The target is the sulfur carrier protein ThiS from Microbulbifer.

Target sequence: MRIFVNGEARIVEGSPDLASLLQQMEYSGETFAVAVNGDFVPRSEYPRTQIQDGDTLDVVAPVVGG

Starting antibody Fv, numbered sequentially along each chain: VH: QVQLVQSGAEVKKPGSSVKVSCKASGGSLNNYLISWVRQAPGQGLEWMGWIYNVIGYTNYAQKFQGRVIITADESSNTAYMELNSLKSEDTAVYYCAKVHYYDKDDDDYTYTWYLDIWGQGTMVTVSS VL: DIVLTQTPLSLPVSLGDQASISCRSSQSLLNSNGNNYLHWYLQKPGQSPKLLIYKASNRASGVPDRFSGSGSGTDFTLKISRVEAEDLGVYFCSQSLKFRTATFGAGTKLELK

Co-folded model of the target and the binder:
């Protein structure tokens, strides 16, 4: 499937949940703010948030990325 | 602890461009999401856009799409907002502000997105 | 597009009065995590805005407890239990429900009678 992460297209295998997707993309740590299609997703909902073809993700990690 | 210091007032002619700087001290811009907000004289606040500096990722308000360019320079620890094709209606004070988007006081680290530290503002006057 | 409507636009008070400012959103600002993404800023005369309340009811650091925020969904209120001279200025509500955008109310000017 194709998704967009921070404005860049990414090819992702299968149909992952958001938690699995963040791990595949090597977003480490627990300080991410994530929005899917403009809606912020609480960290506790990552495992229950299914990623669909064409989804747009905004991922921001200021403290860890320092 | 973090401070944002903006460039000085500017007077511009219609049709020209302005580039306002916002220098951070007490922390690196790489750790920030910087927002730009303007306020016309006697008017309310109008959000223009933001930049996630570490990767240069920007989003602009629809009203300013195509006229605004927000950038950042890590080496000078400075963010910039450039507004093109100026009109008299663009006369305003332009603010940069640090976005706080992470609330670690919650057990579950929830998103929060508000402007916690503001620059002093830069007056831009557009007149013929 | 989320529209914030503040009332009143001007609120004349005497020092020591209680003040109440309303912000109404065109869409619910309540996230599934239980938080309302509605914030309040105070802009004192000649100054830049400063954060006052975040997530509807949380006071920012250094904000006196005479300020309180309440509400959920679409209707929010800022209250000042006893107005002091330093509280005069323009109060803005703001929403940040959508990551890519933010909007502000038109502002409420708190001023002396």
């Amino acid at each position: 499937m194709r998704i967009f992460v921070n404005g860049e297209a990414r090819i992702v295998e299968g149909s992952p949940d958001l938690a699995s997707l963040l791990q595949q993309m090597e977003y480490s740590g627990e300080t991410f703010a994530v929005a899917v299609n403009g809606d912020f997703v609480p960290r506790s909902e990552y495992p229950r948030t299914q990623i669909q073809d064409g989804d747009t993700l905004d991922v921001v990690a200021p403290v860890v990325g320092g | 602890q973090v401070q944002l210091v903006q460039s000085g007032a500017e007077v511009k002619k219609p049709g020209s461009s302005v580039k306002v700087s916002c220098k951070a001290s007490g922390g690196s811009l790489n750790n920030y999401l910087i927002s730009w907000v303007r306020q016309a004289p006697g008017q309310g606040l109008e959000w223009m856009g933001w930049i996630y500096n570490v990767i240069g990722y920007t989003n602009y308000a629809q009203k300013f799409q195509g006229r605004v360019i927000i950038t950042a320079d890590e080496s000078s620890n400075t963010a910039y907002m450039e507004l093109n094709s100026l009109k008299s209606e663009d006369t305003a004070v332009y603010y940069c502000a640090k976005v706080h988007y992470y609330d670690k006081d919650d057990d579950d680290y929830t998103y929060t997105w508000y402007l916690d530290i503001w620059g002093q503002g830069t007056m831009v006057t557009v007149s013929s | 597009d989320i529209v914030l409507t503040q009332t009143p636009l001007s609120l004349p008070v005497s020092l020591g009065d209680q003040a109440s400012i309303s912000c109404r959103s065109s869409q619910s600002l309540l996230n599934s995590n239980g938080n309302n993404y509605l914030h309040w800023y105070l802009q004192k005369p000649g100054q830049s805005p400063k954060l006052l309340i975040y997530k509807a009811s949380n006071r920012a650091s250094g904000v006196p407890d005479r300020f309180s925020g309440s509400g959920s969904g679409t209707d929010f209120t800022l209250k000042i239990s006893r107005v002091e001279a330093e509280d005069l200025g323009v109060y803005f509500c703001s929403q940040s429900l959508k990551f890519r955008t933010a909007t502000f109310g038109a502002g409420t000017k708190l001023e002396l009678k």

All structures and binding changes here are computed predictions, and none has been checked by measurement.

## Variant 1: heavy-chain H100A

Heavy-chain H100A, in CDR-H3, is predicted to improve binding and is carried forward. The histidine has no steady target contact, while the alanine just grazes target V63, V64 and G65. Light-chain F99 gains packing on target G38, and heavy-chain Y102 leaves target T31. The smaller side chain may make room for the target's C-terminal tail.

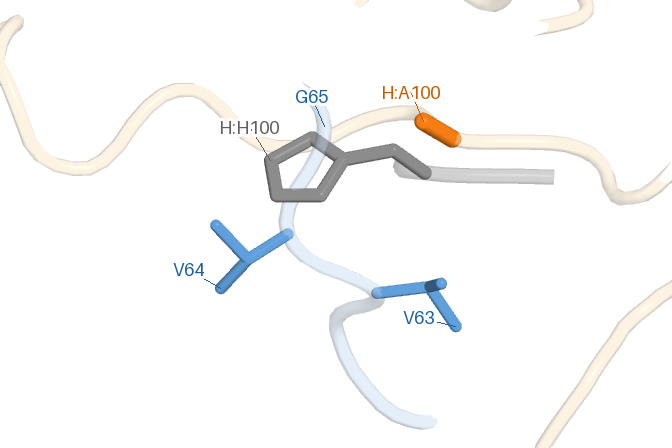
Heavy-chain H100A beside target V63, V64 and G65, with the old side chain gray, the new one orange and target residues blue. Each close-up shows one of several predicted models, with close polar atoms joined by dashes; the text follows the consensus of the predictions, so the two can differ.

## Variant 2: light-chain L97F

With light-chain L97F in CDR-L3, predicted binding is about the same, and the mutation is not kept. Leucine brushes target G38 and D39, and phenylalanine brushes only G38, so the ring finds little to pack against.

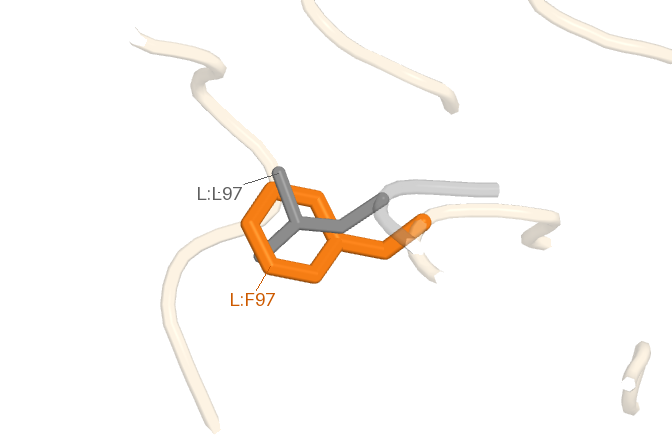
Light-chain L97F, with no target residue near enough to draw.

## Variant 3: heavy-chain Y52N, light-chain N31S

Heavy-chain Y52N with light-chain N31S is predicted to impair binding greatly, and both are dropped. Heavy-chain Y52, in CDR-H2, packs on target V60 and hydrogen-bonds to the target A61 backbone, whereas light-chain N31 only skims target F40 and P42. The variant cannot be placed reliably, so its contacts are unknown. Losing the tyrosine's ring and reach is the likelier cause.

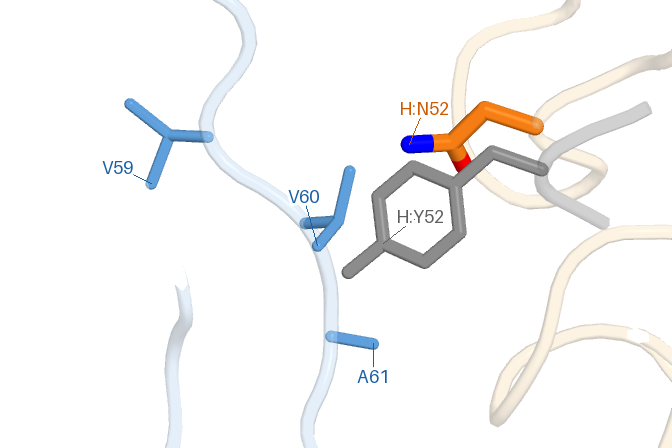
Heavy-chain Y52N near target V59, V60 and A61.

## Variant 4: heavy-chain Y52V and Y57W, light-chain N33T

Predicted binding is far weaker with heavy-chain Y52V and Y57W plus light-chain N33T, and none is kept. Besides removing the heavy-chain Y52 ring again, this replaces heavy-chain Y57, which packs on target N6 and D58 and hydrogen-bonds to D58, and light-chain N33, which rests on target P42. The modelled complex is too uncertain to show new contacts, and blame cannot be divided.

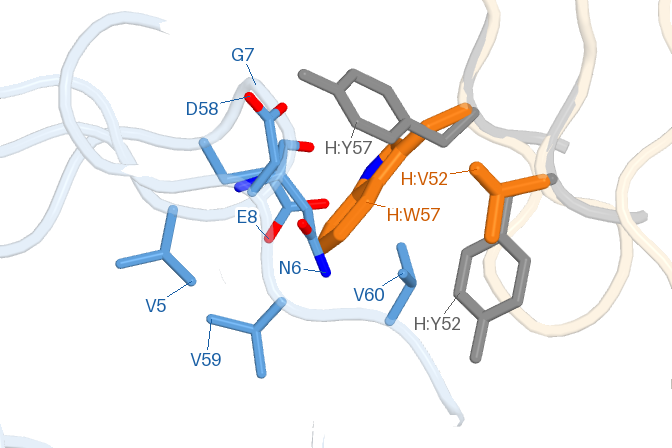
Heavy-chain Y57W and Y52V, laid onto the earlier design's pose, near target N6, G7, D58 and V60.

## Variant 5: heavy-chain K98H, light-chain K98T

Heavy-chain K98H and light-chain K98T leave predicted binding essentially unchanged and are not adopted. The heavy-chain histidine loses the lysine's hydrogen bond to the target V64 backbone. The light-chain threonine still packs on target G38 but gives up the salt bridge to target D39. Neither polar link seems essential here, though opposing effects could cancel.

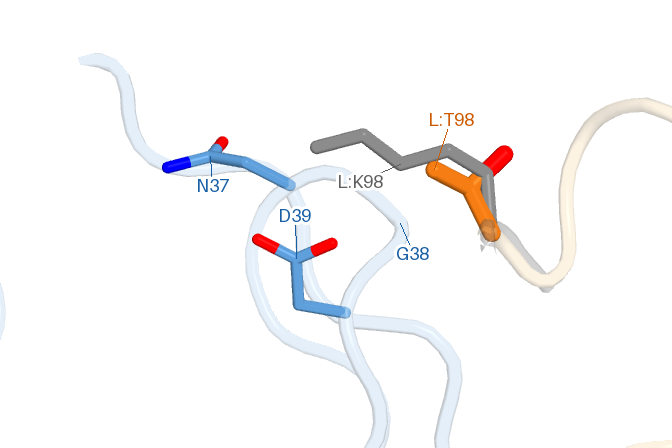
Light-chain K98T beside target N37, G38 and D39.

## Variant 6: heavy-chain Y101L and Y114F

Heavy-chain Y101L and Y114F, both in CDR-H3, give stronger predicted binding and join the best design so far. Heavy-chain Y101 packs on target A33, F40 and V60 through V63, and hydrogen-bonds to the A61 backbone. Leucine keeps the packing on target F40, V60 and P62 and a backbone-to-backbone hydrogen bond with V63. Heavy-chain F114 loses the tyrosine's contact with target G65. Leucine may fit this nonpolar patch more comfortably, but the reduced contacts do not explain the gain.

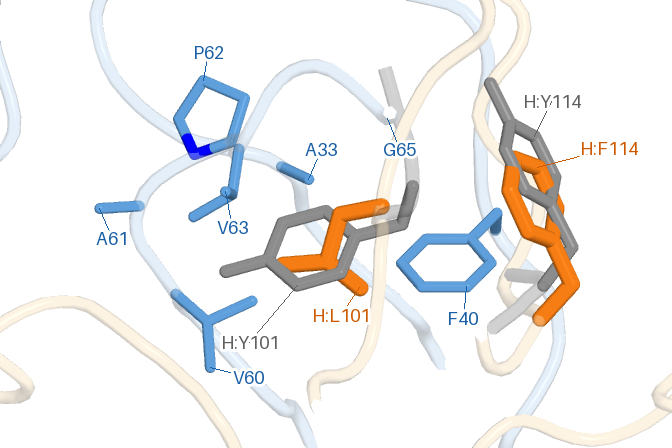
Heavy-chain Y101L and Y114F with target A33, F40, V60 through V63, and G65.

## Variant 7: heavy-chain Y102H and K104E, light-chain A60Y

Together, heavy-chain Y102H and K104E and light-chain A60Y are predicted to improve binding, and all are retained. Heavy-chain Y102 packs on target V64, but the histidine does not, and the other sites make no steady contact before or after. Light-chain R100 gains packing on target G38, while heavy-chain L101 and D116 lose hydrogen bonds to the backbone of target V63 and G66, respectively. These shifts offer no clear explanation.

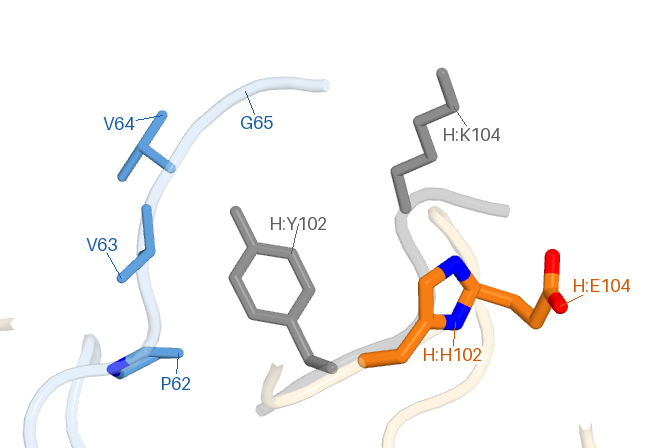
Heavy-chain Y102H and K104E near target P62 through G65.

## Variant 8: heavy-chain H102E, light-chain L30V

Predicted binding is weaker with heavy-chain H102E and light-chain L30V, so both are discarded. Neither site steadily touches the target in either form. Heavy-chain T110 gains target F40 and light-chain F99 gains target G38, but heavy-chain L33 comes off target V60. That lost hydrophobic packing may be the cost.

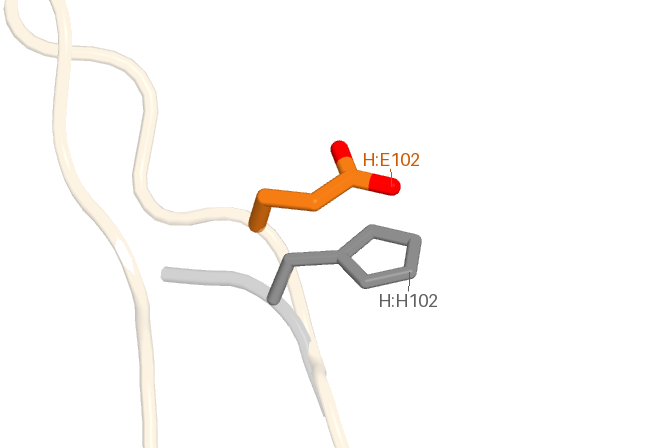
Heavy-chain H102E, with no target residue close enough to show.

## Variant 9: light-chain N58T

Light-chain N58T makes no appreciable difference to predicted binding and is left out. This CDR-L2 position has no steady target contact with either side chain. Light-chain R100 loses its packing on target G38, apparently at little cost.

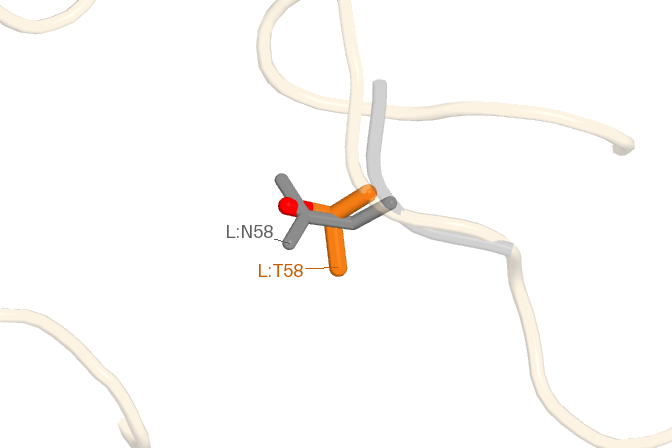
Light-chain N58T, with no target residue in drawing range.

## Variant 10: heavy-chain F114Y, light-chain T101S

Heavy-chain F114Y with light-chain T101S is predicted to impair binding, and neither is kept. Both sites lack steady target contacts throughout. Light-chain R100 again leaves target G38, but that was harmless in variant 9. The result fits a preference for phenylalanine at heavy-chain 114, though the serine could equally be responsible.

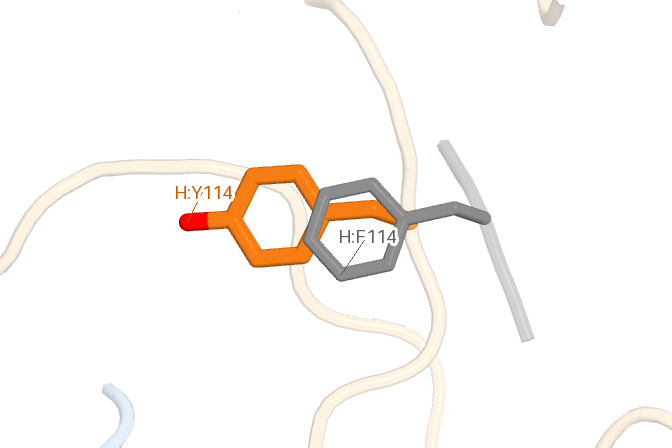
Heavy-chain F114Y, with no target residue near enough to appear.

## Variant 11: heavy-chain V99I

Predicted binding holds level with heavy-chain V99I, and the best design so far stays as it is. Neither valine nor the slightly larger isoleucine engages the target from this CDR-H3 position.

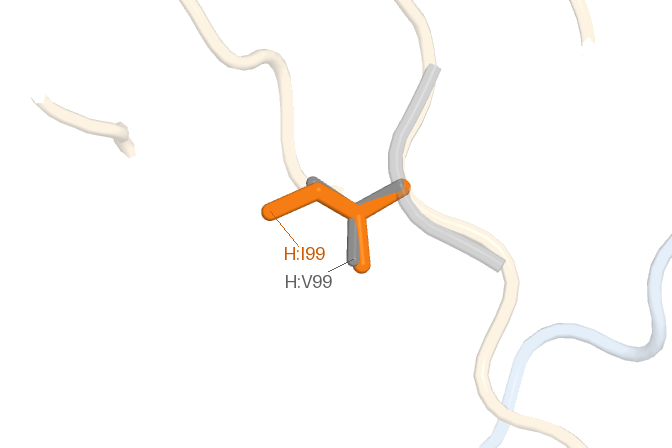
Heavy-chain V99I, with no target residue close enough to draw.

## Variant 12: heavy-chain V99I, light-chain Y37A

Pairing heavy-chain V99I with light-chain Y37A makes predicted binding stronger, and both are carried forward. Neither site contacts the target steadily, yet heavy-chain H102 now packs on target P62 and V64. Since V99I alone was neutral, the gain points to Y37A, at least alongside the isoleucine. Removing the bulky CDR-L1 ring may let CDR-H3 settle against the target's tail.

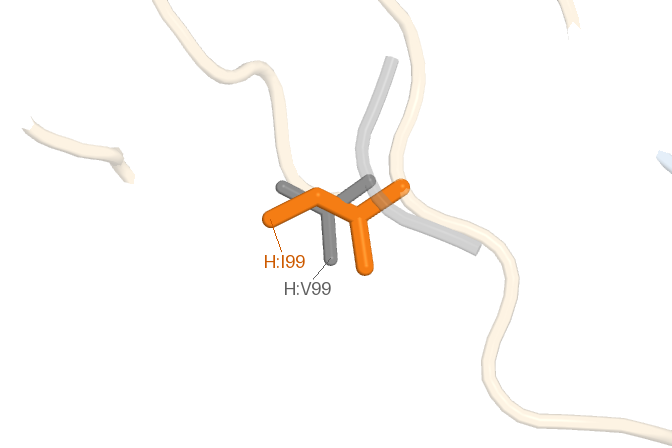
Heavy-chain V99I in the paired variant, with no target residue in drawing range.

## Variant 13: heavy-chain Y109L and T112Y

Heavy-chain Y109L and T112Y are predicted to impair binding and are set aside. Heavy-chain Y109 packs along target T31, F32 and A33 and hydrogen-bonds to the T31 backbone. Leucine, which lacks the hydroxyl, meets target R43 instead. Heavy-chain Y112 loses the threonine's faint contact with target F40. Heavy-chain D108 gains target P42, but heavy-chain H102 leaves target P62 and V64. CDR-H3 may have lost an anchor.

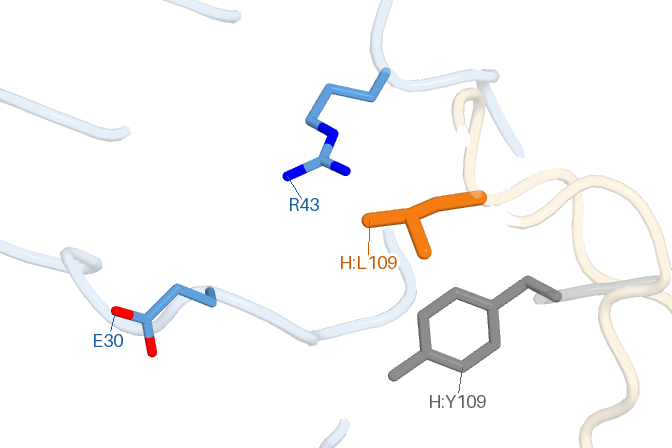
Heavy-chain Y109L near target E30 and R43, with the old binder laid onto the new pose.

## Variant 14: heavy-chain Y109M, light-chain K98H

With heavy-chain Y109M and light-chain K98H, predicted binding is much weaker, and neither is retained. Methionine packs on target A33 and P62 but loses T31 and F32, including the backbone hydrogen bond. The light-chain histidine trades the target D39 salt bridge for a hydrogen bond and leaves target G38. Variant 5 tolerated losing that salt bridge, so the missing tyrosine is the stronger suspect.

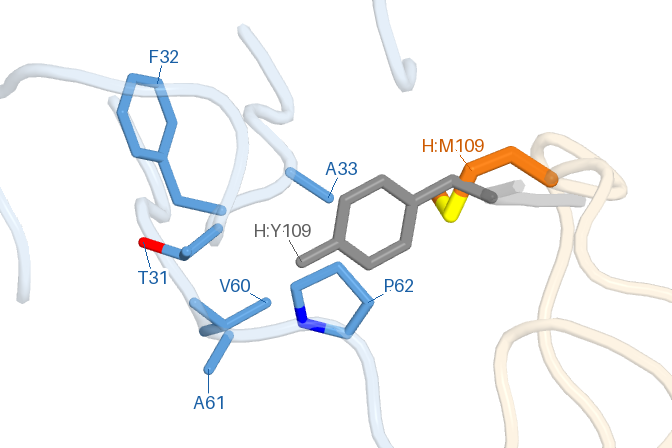
Heavy-chain Y109M among target T31, F32, A33, V60, A61 and P62.

## Variant 15: heavy-chain N31I and Y52F

Heavy-chain N31I and Y52F are predicted to impair binding severely and are dropped. The isoleucine, in CDR-H1, still packs on target V63 but loses the backbone-to-backbone hydrogen bond with it. The phenylalanine still packs on target V60 but has no hydroxyl for the A61 backbone. Despite some new contacts elsewhere, heavy-chain H102 leaves target V64 and light-chain F99 leaves target A35. Packing alone seems insufficient along this stretch of target backbone.

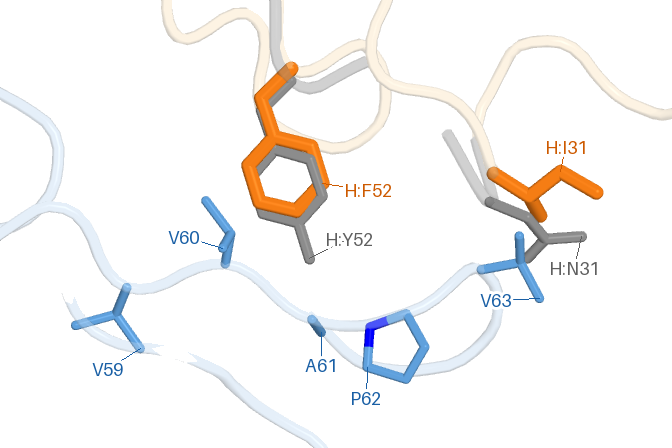
Heavy-chain Y52F and N31I along target V59 through V63.

## Variant 16: heavy-chain L33F, light-chain N33S

Predicted binding is far weaker for heavy-chain L33F with light-chain N33S, and both are discarded. The leucine spans target V60 and P62, whereas phenylalanine keeps only V60. The shorter light-chain serine just grazes target P42, on which asparagine packed. New contacts form at target F40 and P42, but heavy-chain H102 loses target P62 and V64, and light-chain F99 loses target A35. The larger ring may crowd the interface, though its effect is not isolated.

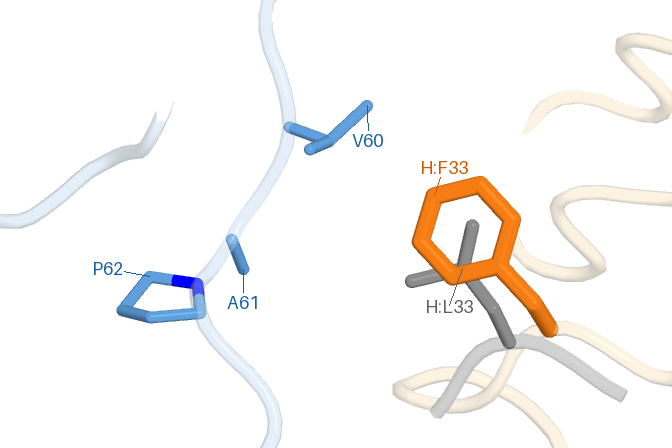
Heavy-chain L33F beside target V60, A61 and P62.

## Variant 17: heavy-chain Y32L, light-chain L97M

Heavy-chain Y32L with light-chain L97M yields weaker predicted binding, and neither is adopted. The CDR-H1 tyrosine packs on the target's terminal G66, while leucine meets target V63 instead. The light-chain methionine loses a marginal contact with target F40, and heavy-chain H102 leaves target V64. A looser hold on the tail is a plausible cause.

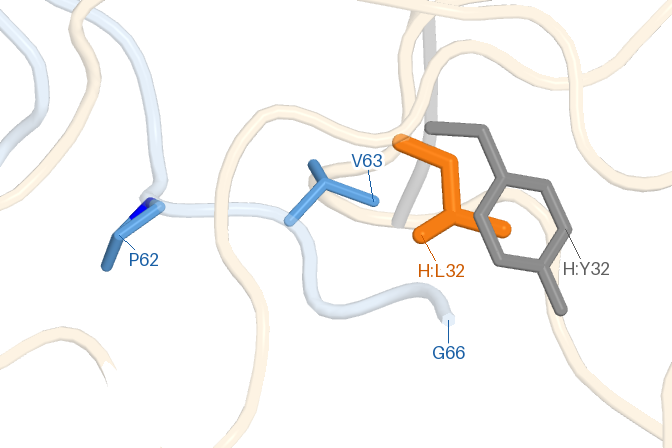
Heavy-chain Y32L near target P62, V63 and G66.

## What this target wants

Variant 12 is the best overall, with a confidently modelled interface and far stronger predicted binding than the start. It carries heavy-chain V99I, H100A, Y101L, Y102H, K104E and Y114F, and light-chain Y37A and A60Y.

Final sequence: VH: QVQLVQSGAEVKKPGSSVKVSCKASGGSLNNYLISWVRQAPGQGLEWMGWIYNVIGYTNYAQKFQGRVIITADESSNTAYMELNSLKSEDTAVYYCAKIALHDEDDDDYTYTWFLDIWGQGTMVTVSS VL: DIVLTQTPLSLPVSLGDQASISCRSSQSLLNSNGNNALHWYLQKPGQSPKLLIYKASNRYSGVPDRFSGSGSGTDFTLKISRVEAEDLGVYFCSQSLKFRTATFGAGTKLELK

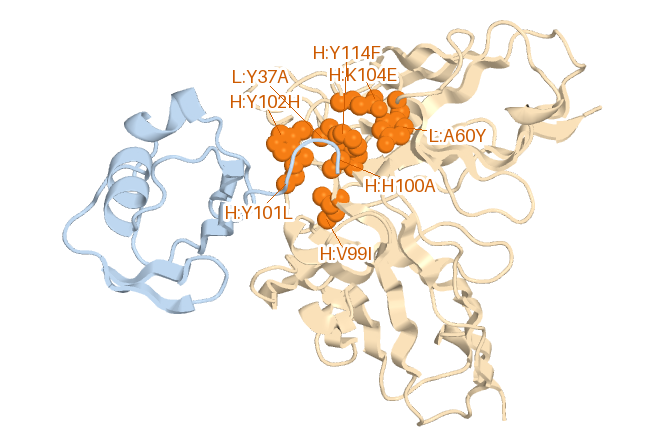
The final complex, with the target pale blue, the binder pale orange and side chains that differ from the start as orange spheres.

The predictions favor nonpolar cover over target F40, V60 and P62, supplied by leucines at heavy-chain 33 and 101 and aromatic rings at heavy-chain Y111 and W113 and light-chain F99. They also favor side chains that both pack and hydrogen-bond to the target backbone, as heavy-chain Y52 does at target V60 and A61, and heavy-chain Y109 at target T31 through A33. Heavy-chain N31, Y32 and H102 hold the target's tail, and light-chain N33 rests on target P42.

Target D58 is met by a hydrogen-bonding tyrosine, heavy-chain Y57, and a positive charge, light-chain R100. The salt bridge from light-chain K98 to target D39 appears more dispensable. Just outside the main contacts, the predictions favor small side chains, namely alanine at heavy-chain 100 and light-chain 37.

The changes to avoid are replacing heavy-chain Y52 or Y109, enlarging heavy-chain L33, and putting aliphatic residues at heavy-chain 31 or 32. Each was tried only alongside other mutations, so these cautions are inferences, firmest for the two tyrosines, where every replacement came with weaker predicted binding.